# Mutating a nanobody against heme-degrading monooxygenase HmoA

Target, HmoA from Sphaerisporangium: MNAKDSRTQQDERRDGRARAGATRARAGARPAGEDSVYRVMVKLRIHPGMERDFERTWREIAATISRQPANLGQSLAKSPDEDGVYYIVSDWENEERFREFEHSPEHAANRMRLDPFRDPAGTSMTPMLVASRLGAQPAPGRVRVALYLNEPESDRGSVENAYHQISTTLAGRPGLRGNELLRSLRDPRRYAVLSEWDDVPTYREWERSPEHLPTTSPLARYHDKGLGIFGSYEVVAAY

Starting nanobody: EVQLVESGGGVVQPGGSLRLSCVASRITYDSYDMAWYRQTPGNQRDWLATINLYGVTFYADSVKGRFTVSRDNAKNTVYLQMNSLRPEDTALYYCRDLYFDYWGQGTLVTVSS

Backbone model:
Amino acid sequence: MNAKDSRTQQDERRDGRARAGATRARAGARPAGEDSVYRVMVKLRIHPGMERDFERTWREIAATISRQPANLGQSLAKSPDEDGVYYIVSDWENEERFREFEHSPEHAANRMRLDPFRDPAGTSMTPMLVASRLGAQPAPGRVRVALYLNEPESDRGSVENAYHQISTTLAGRPGLRGNELLRSLRDPRRYAVLSEWDDVPTYREWERSPEHLPTTSPLARYHDKGLGIFGSYEVVAAY
Amino acid sequence: EVQLVESGGGVVQPGGSLRLSCVASRITYDSYDMAWYRQTPGNQRDWLATINLYGVTFYADSVKGRFTVSRDNAKNTVYLQMNSLRPEDTALYYCRDLYFDYWGQGTLVTVSS
Repeated sequence: MNAKDSRTQQDERRDGRARAGATRARAGARPAGEDSVYRVMVKLRIHPGMERDFERTWREIAATISRQPANLGQSLAKSPDEDGVYYIVSDWENEERFREFEHSPEHAANRMRLDPFRDPAGTSMTPMLVASRLGAQPAPGRVRVALYLNEPESDRGSVENAYHQISTTLAGRPGLRGNELLRSLRDPRRYAVLSEWDDVPTYREWERSPEHLPTTSPLARYHDKGLGIFGSYEVVAAY
Repeated sequence: EVQLVESGGGVVQPGGSLRLSCVASRITYDSYDMAWYRQTPGNQRDWLATINLYGVTFYADSVKGRFTVSRDNAKNTVYLQMNSLRPEDTALYYCRDLYFDYWGQGTLVTVSS
């Protein structure tokens, strides 16, 4: 695990799409869902040697998708640790709007263009809700760091409360550009904190700082040791 | 929670055919990209075939031309038609939902004289 027990990331979307907002959840008081951004995270493995053509094709497709009123953003990140591994992040106003797009002729055409690049055995998709968000929209060259969390049933809602404490403390931290709390729809007890930083050295300055451990300690007991920590990865395109 | 249930396995002679089925239930967030894998004892699961939500299919070289994946979205079912079976096709066969990374329990196929 190369990330700390918590992450803080600010993430701004296109300003004209105000329906997308962070969900405020008290412990067990309000389920995340109806007003939260619906995020589809897709892990892909790209065939060796096809990475550049994949990225170019994805940029064309993502630019078009991002102009749809219901799409709130598209980004692509590359793993430094796994050859050919990428993560697509596709944000939507809600699940219904994503499913309408997913079943459209446009999506079918997009898949015909992208599927030849990817290893069909190496793809997975995780739908998530953005339960809380601070910060700017992702930008190329930034580094994303993920911290995975499990919330015990007995502590329902406590991860969101602890995250709120941390995100308030981190607001304005130099070099931190975005911070999000994500809740898995596949397993609602699983969360991730996704932070975005100017670069690796800036993240490591935070990691080594005397403020790091006291700030992140409210989340420490929820760290998902079974999944391990996915390390940092570079944003290569965003819309 | 999602459950995938494979069926249709059994014992068959070399050169024979079987049709496997994978029925998905309780999927509120259905992925239509579905795949078949197989596993022999002591080995990792081997990818065989994938069918995306539009019916486009992909195959591993080891089964191309002999196996056909298909789907019936109205029944929420994916099929694997296996022809010209060989003893090395003996394995536990799994379906997988690639979007939510769910797996079935497996169905056993035995190819022997």

The site spans a helical face of HmoA bearing Arg111 and Asp115, a loop around Pro120, a strand containing Met125, and a second loop with Arg186. All structures and outcomes here are computed predictions, with no affinity measurements behind them. Residues are numbered sequentially along each chain, not by an antibody scheme.

## T50M and L98Y

Q: What happens with larger side chains at CDR2 position 50 and CDR3 position 98?

A: The mutant ranks far higher and becomes the parent sequence. Met50 rests against target Pro120, which threonine only grazes. Tyr98 hydrogen-bonds to that proline's backbone, replacing Leu98's backbone bond to target Met125. Binder Tyr99 also gains a bond to target Glu95, while binder Tyr37 and Tyr54 lose bonds. A closer fit around the proline may explain the gain, but neither mutation can be credited alone.

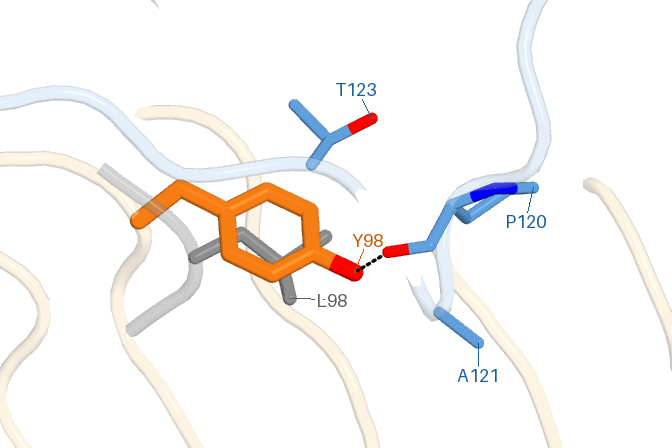
L98Y, with the old side chain gray, the new one orange, and target Pro120, Ala121 and Thr123 blue. Throughout, dashed lines are the polar contacts of just the one model drawn; the description keeps to bonds found in a majority of the models.

## V56W and Y98E

Q: How does tryptophan in CDR2 fare alongside glutamate in CDR3?

A: The pair is predicted to be strongly deleterious. In the parent sequence, Val56 only brushes target Met112, while Tyr98 bonds to the target's Pro120 backbone. The mutant cannot be placed reliably, so added bulk and the lost ring both remain possible causes.

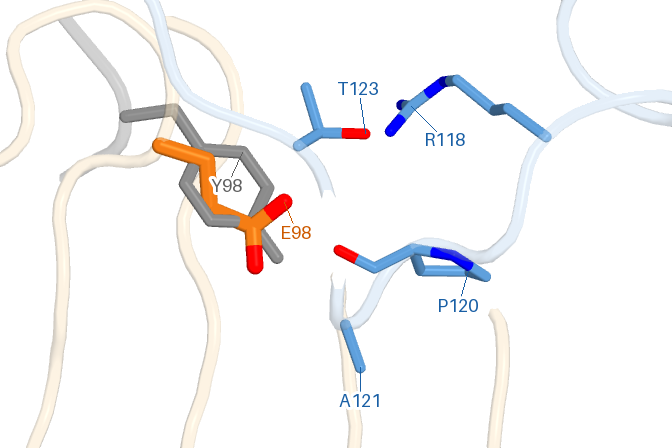
Y98E beside target Arg118, Pro120, Ala121 and Thr123.

## V56T and D101K

Q: What if binder position 56 turns polar and CDR3 position 101 reverses its charge?

A: This is expected to reduce affinity greatly. Binder Asp101 bonds through its backbone to target Arg186, and lysine might repel that arginine, although no dependable pose emerges to support the idea.

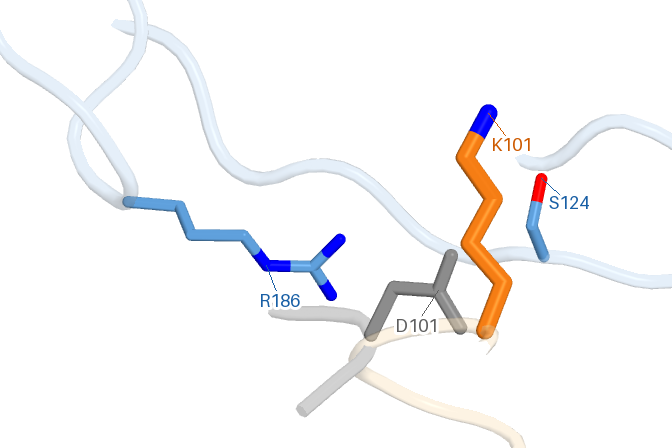
D101K with target Ser124 and Arg186.

## Y98S and Y99I

Q: What follows when serine and isoleucine replace two neighbouring CDR3 tyrosines?

A: The modelled interaction gets much weaker. Ser98 loses the bond to target Pro120 and scarcely reaches target Thr123. Ile99 still meets target Met125, but lacks Tyr99's hydrogen bonds to target Tyr38 and Glu95 and its packing against target Phe98 and Arg99. Either mutation could be responsible.

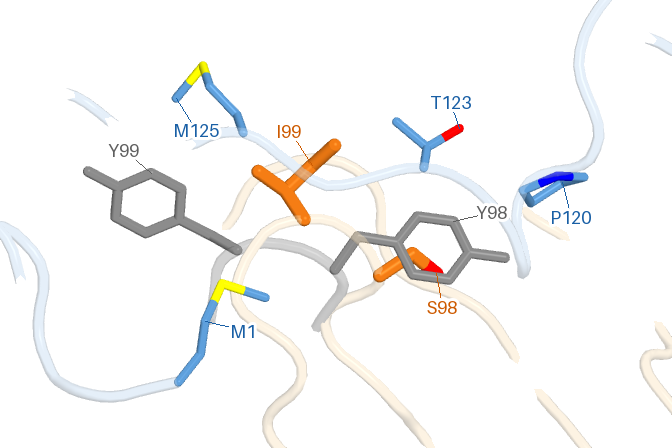
Y98S and Y99I, with the old binder laid onto the new pose, near target Met1, Pro120, Thr123 and Met125.

## N52R and Y54L

Q: How does CDR2 respond to arginine at 52 and leucine at 54?

A: The mutant is a far poorer predicted binder, and its placement is uncertain. In the parent sequence, Asn52 bonds to target Asp115, while Tyr54 bonds to the target's Glu102 backbone and lies against its Ala108 and Arg111. Leucine has no hydroxyl to offer, and arginine may be too long here.

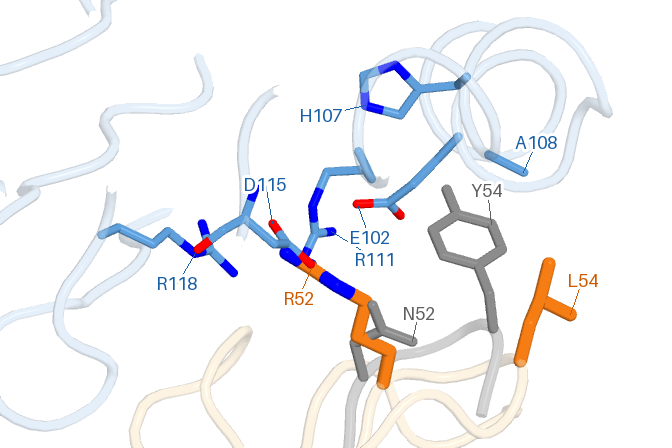
N52R and Y54L, laid onto the earlier pose, with target Glu102, Ala108, Arg111 and Asp115.

## F58Y and R96Q

Q: What comes of adding a hydroxyl in CDR2 and removing a charge in CDR3?

A: The design ranks far lower. Binder Phe58 ordinarily lies against target Asp115, and binder Arg96 bonds to the target's Thr123 backbone. The shorter glutamine might miss that bond, but without a trustworthy pose the cause is unresolved.

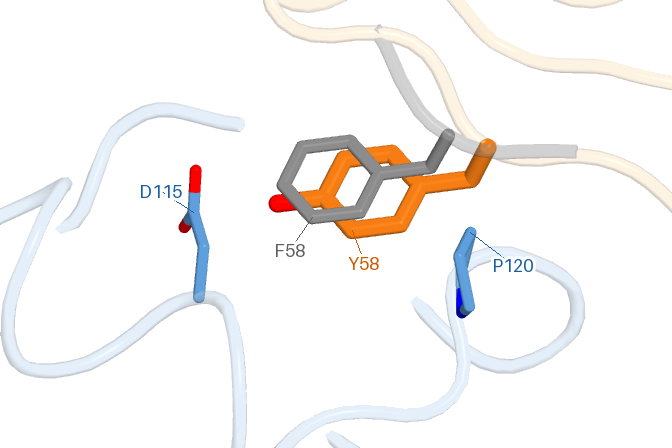
F58Y beside target Asp115 and Pro120.

## N52T and L53I

Q: What do two beta-branched residues do in CDR2?

A: They are predicted to be highly deleterious. The mutations affect Asn52's bond to target Asp115 and Leu53's contact with target His103. Branching near the backbone may fit this helical face poorly, though the model settles on no clear arrangement.

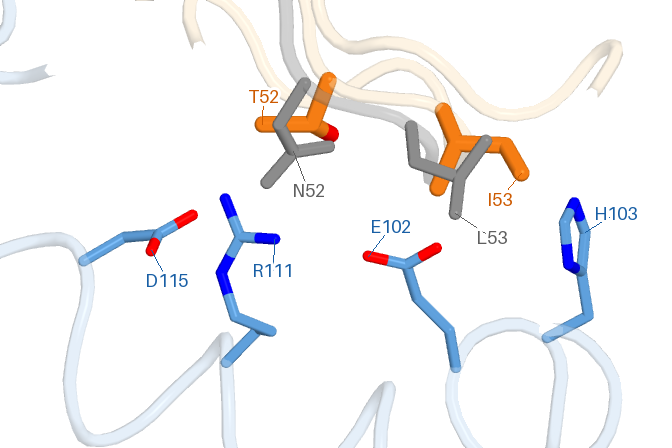
N52T and L53I, laid onto the earlier pose, with target Glu102, His103, Arg111 and Asp115.

## F100W and D101G

Q: What about a larger ring followed by glycine in CDR3?

A: The pair is predicted to be neutral and is not kept. Trp100 preserves phenylalanine's contacts with target Pro127, Leu185 and Arg186, while Gly101 loses its backbone bond to that arginine. The binder's Asp101 therefore seems dispensable, at least beside tryptophan.

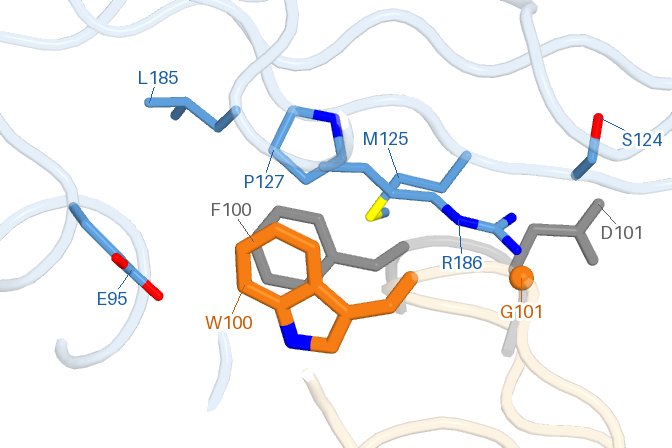
F100W and D101G near target Pro127, Leu185 and Arg186.

## M50T and L53I

Q: What if CDR2 regains Thr50 while taking isoleucine at 53?

A: Predicted binding is much weaker, with no reliable pose. In the parent sequence, Met50 covers target Pro120 and Leu53 meets target His103. Ile53 now appears in two poor mutants, which casts suspicion on it without isolating it.

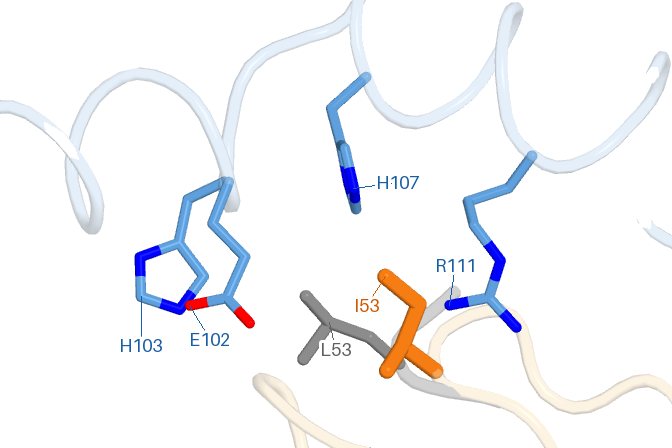
L53I with target Glu102, His103, His107 and Arg111.

## Y99D

Q: What does aspartate alone do at CDR3 position 99?

A: It is expected to reduce affinity sharply. The pose shifts, and Tyr99's bonds to target Tyr38 and Glu95 vanish, along with its packing against target Phe98, Arg99 and Met125. Asp99 makes only glancing contacts. A short, charged side chain probably suits this partly nonpolar patch badly.

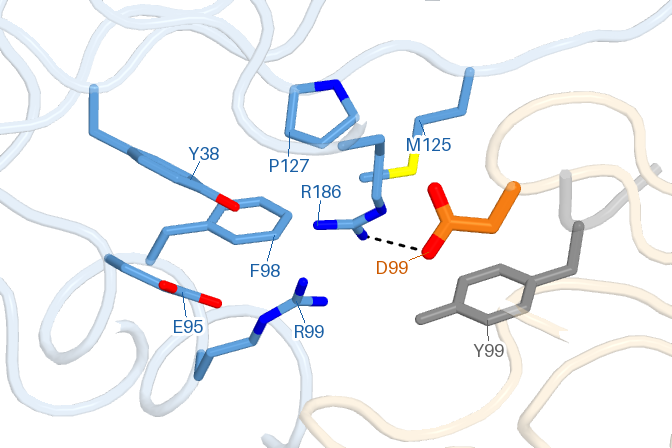
Y99D among target Tyr38, Glu95, Phe98, Arg99 and Met125.

## L53I and Y98L

Q: How does isoleucine in CDR2 combine with the original leucine at CDR3 position 98?

A: The mutant ranks far below the parent sequence. Ile53 lies against target Glu102 instead of His103, and Leu98 lacks the bond to target Pro120, merely skimming the nearby strand. This fits a preference for Leu53, Tyr98 or both in the binder.

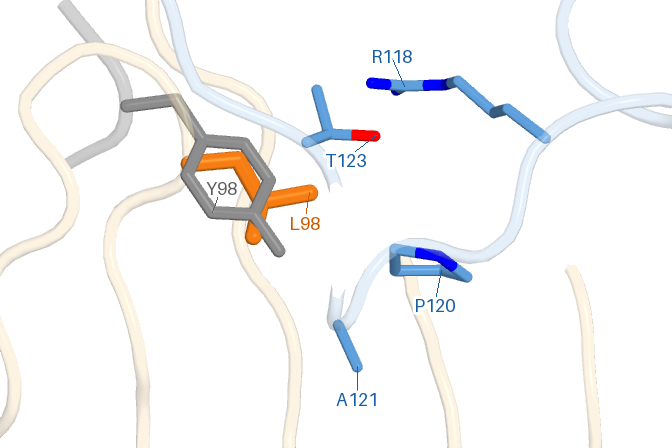
Y98L beside target Arg118, Pro120, Ala121 and Thr123.

## M50T and F100Y

Q: What happens when Thr50 in CDR2 is paired with tyrosine at CDR3 position 100?

A: The modelled interaction is about as strong as before, so the parent sequence stays. In a shifted pose, Thr50 touches target Pro120 and bonds to its backbone, while Tyr100 pairs backbones with target Met125. Lost contacts with target Glu95, His103 and Thr123 may offset these gains. Binder Met50 appears replaceable in this setting.

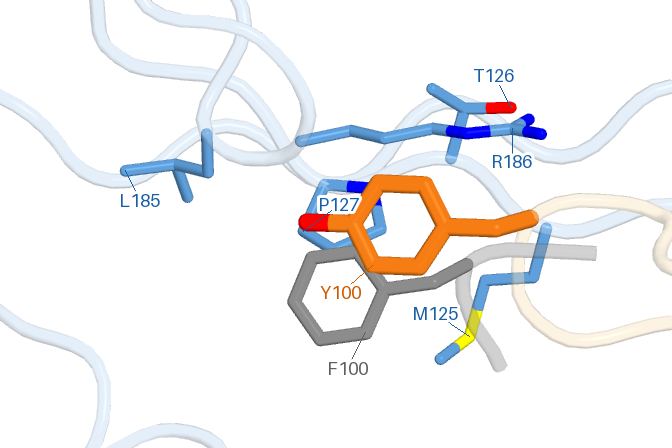
F100Y with target Met125, Thr126, Pro127, Leu185 and Arg186.

## Y99L

Q: What does leucine alone do at CDR3 position 99?

A: It is predicted to be beneficial and joins the parent sequence. Leu99 gives up tyrosine's bonds to target Tyr38 and Glu95 and nestles against target Met125 and Pro127. Binder Tyr98 and Phe100 gain backbone bonds to that methionine, and binder Asp30 forms a salt bridge with target Arg99. A compact hydrophobic residue may let CDR3 settle along the strand while supplying the packing that aspartate lacks.

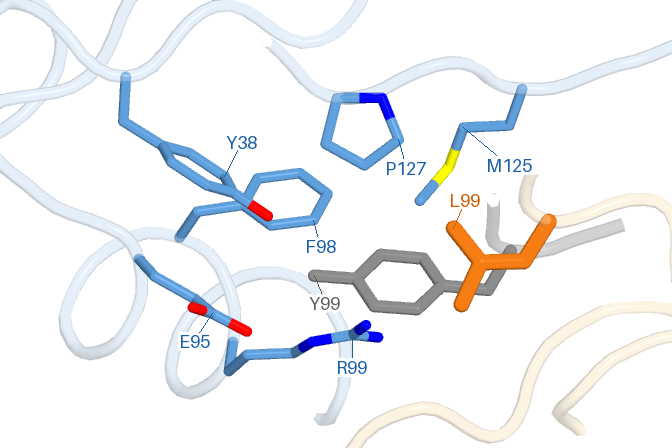
Y99L among target Tyr38, Glu95, Phe98, Met125 and Pro127.

## S31P and F100Y

Q: How does proline in CDR1 fare with tyrosine at CDR3 position 100?

A: The mutant is a better predicted binder, and both mutations are kept. Tyr100 retains the packing against target Pro127, Leu185 and Arg186 and bonds to target Tyr38 and Glu95, although the backbone bonds to target Met125 go. Leu99 may have freed these polar partners for the new hydroxyl.

Pro31 makes no lasting contact, but neighbouring Tyr32 gains bonds to target Glu102 and Arg111, perhaps because proline shapes the loop. The two contributions cannot be separated.

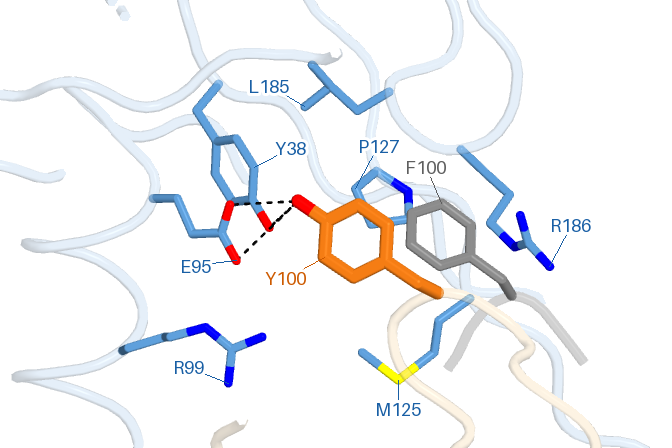
F100Y with target Tyr38, Glu95, Pro127, Leu185 and Arg186.

## The resulting nanobody

The best design carries S31P, T50M, L98Y, Y99L and F100Y. It ranks far above the start, and its interface is confidently predicted.

Final sequence: EVQLVESGGGVVQPGGSLRLSCVASRITYDPYDMAWYRQTPGNQRDWLAMINLYGVTFYADSVKGRFTVSRDNAKNTVYLQMNSLRPEDTALYYCRDYLYDYWGQGTLVTVSS

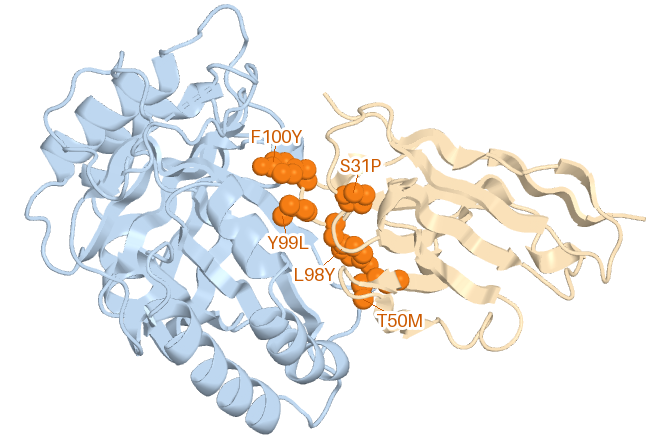
The final complex, with HmoA pale blue, the nanobody pale orange, and side chains that differ from the start as orange spheres.

## What HmoA wants from a binder

In CDR3, the predictions favor Tyr98 at the target's Pro120 backbone, a compact hydrophobic Leu99 against target Met125, and an aromatic residue at 100 beside target Pro127 and Arg186. With Leu99 present, Tyr100 can also reach target Tyr38 and Glu95.

In CDR1, the favored design sets acidic Asp30 and Asp33 against target arginines. In CDR2, it covers target Pro120 with Met50 and keeps small, polar Asn52, aliphatic Leu53, and aromatic Tyr54 and Phe58 on the helical face.

The predictions argue most directly against aspartate at binder position 99. On the weaker evidence of paired mutations, they also discourage Ile53, Lys101, and replacing the binder's Asn52, Tyr54, Val56, Phe58, Arg96 or Tyr98.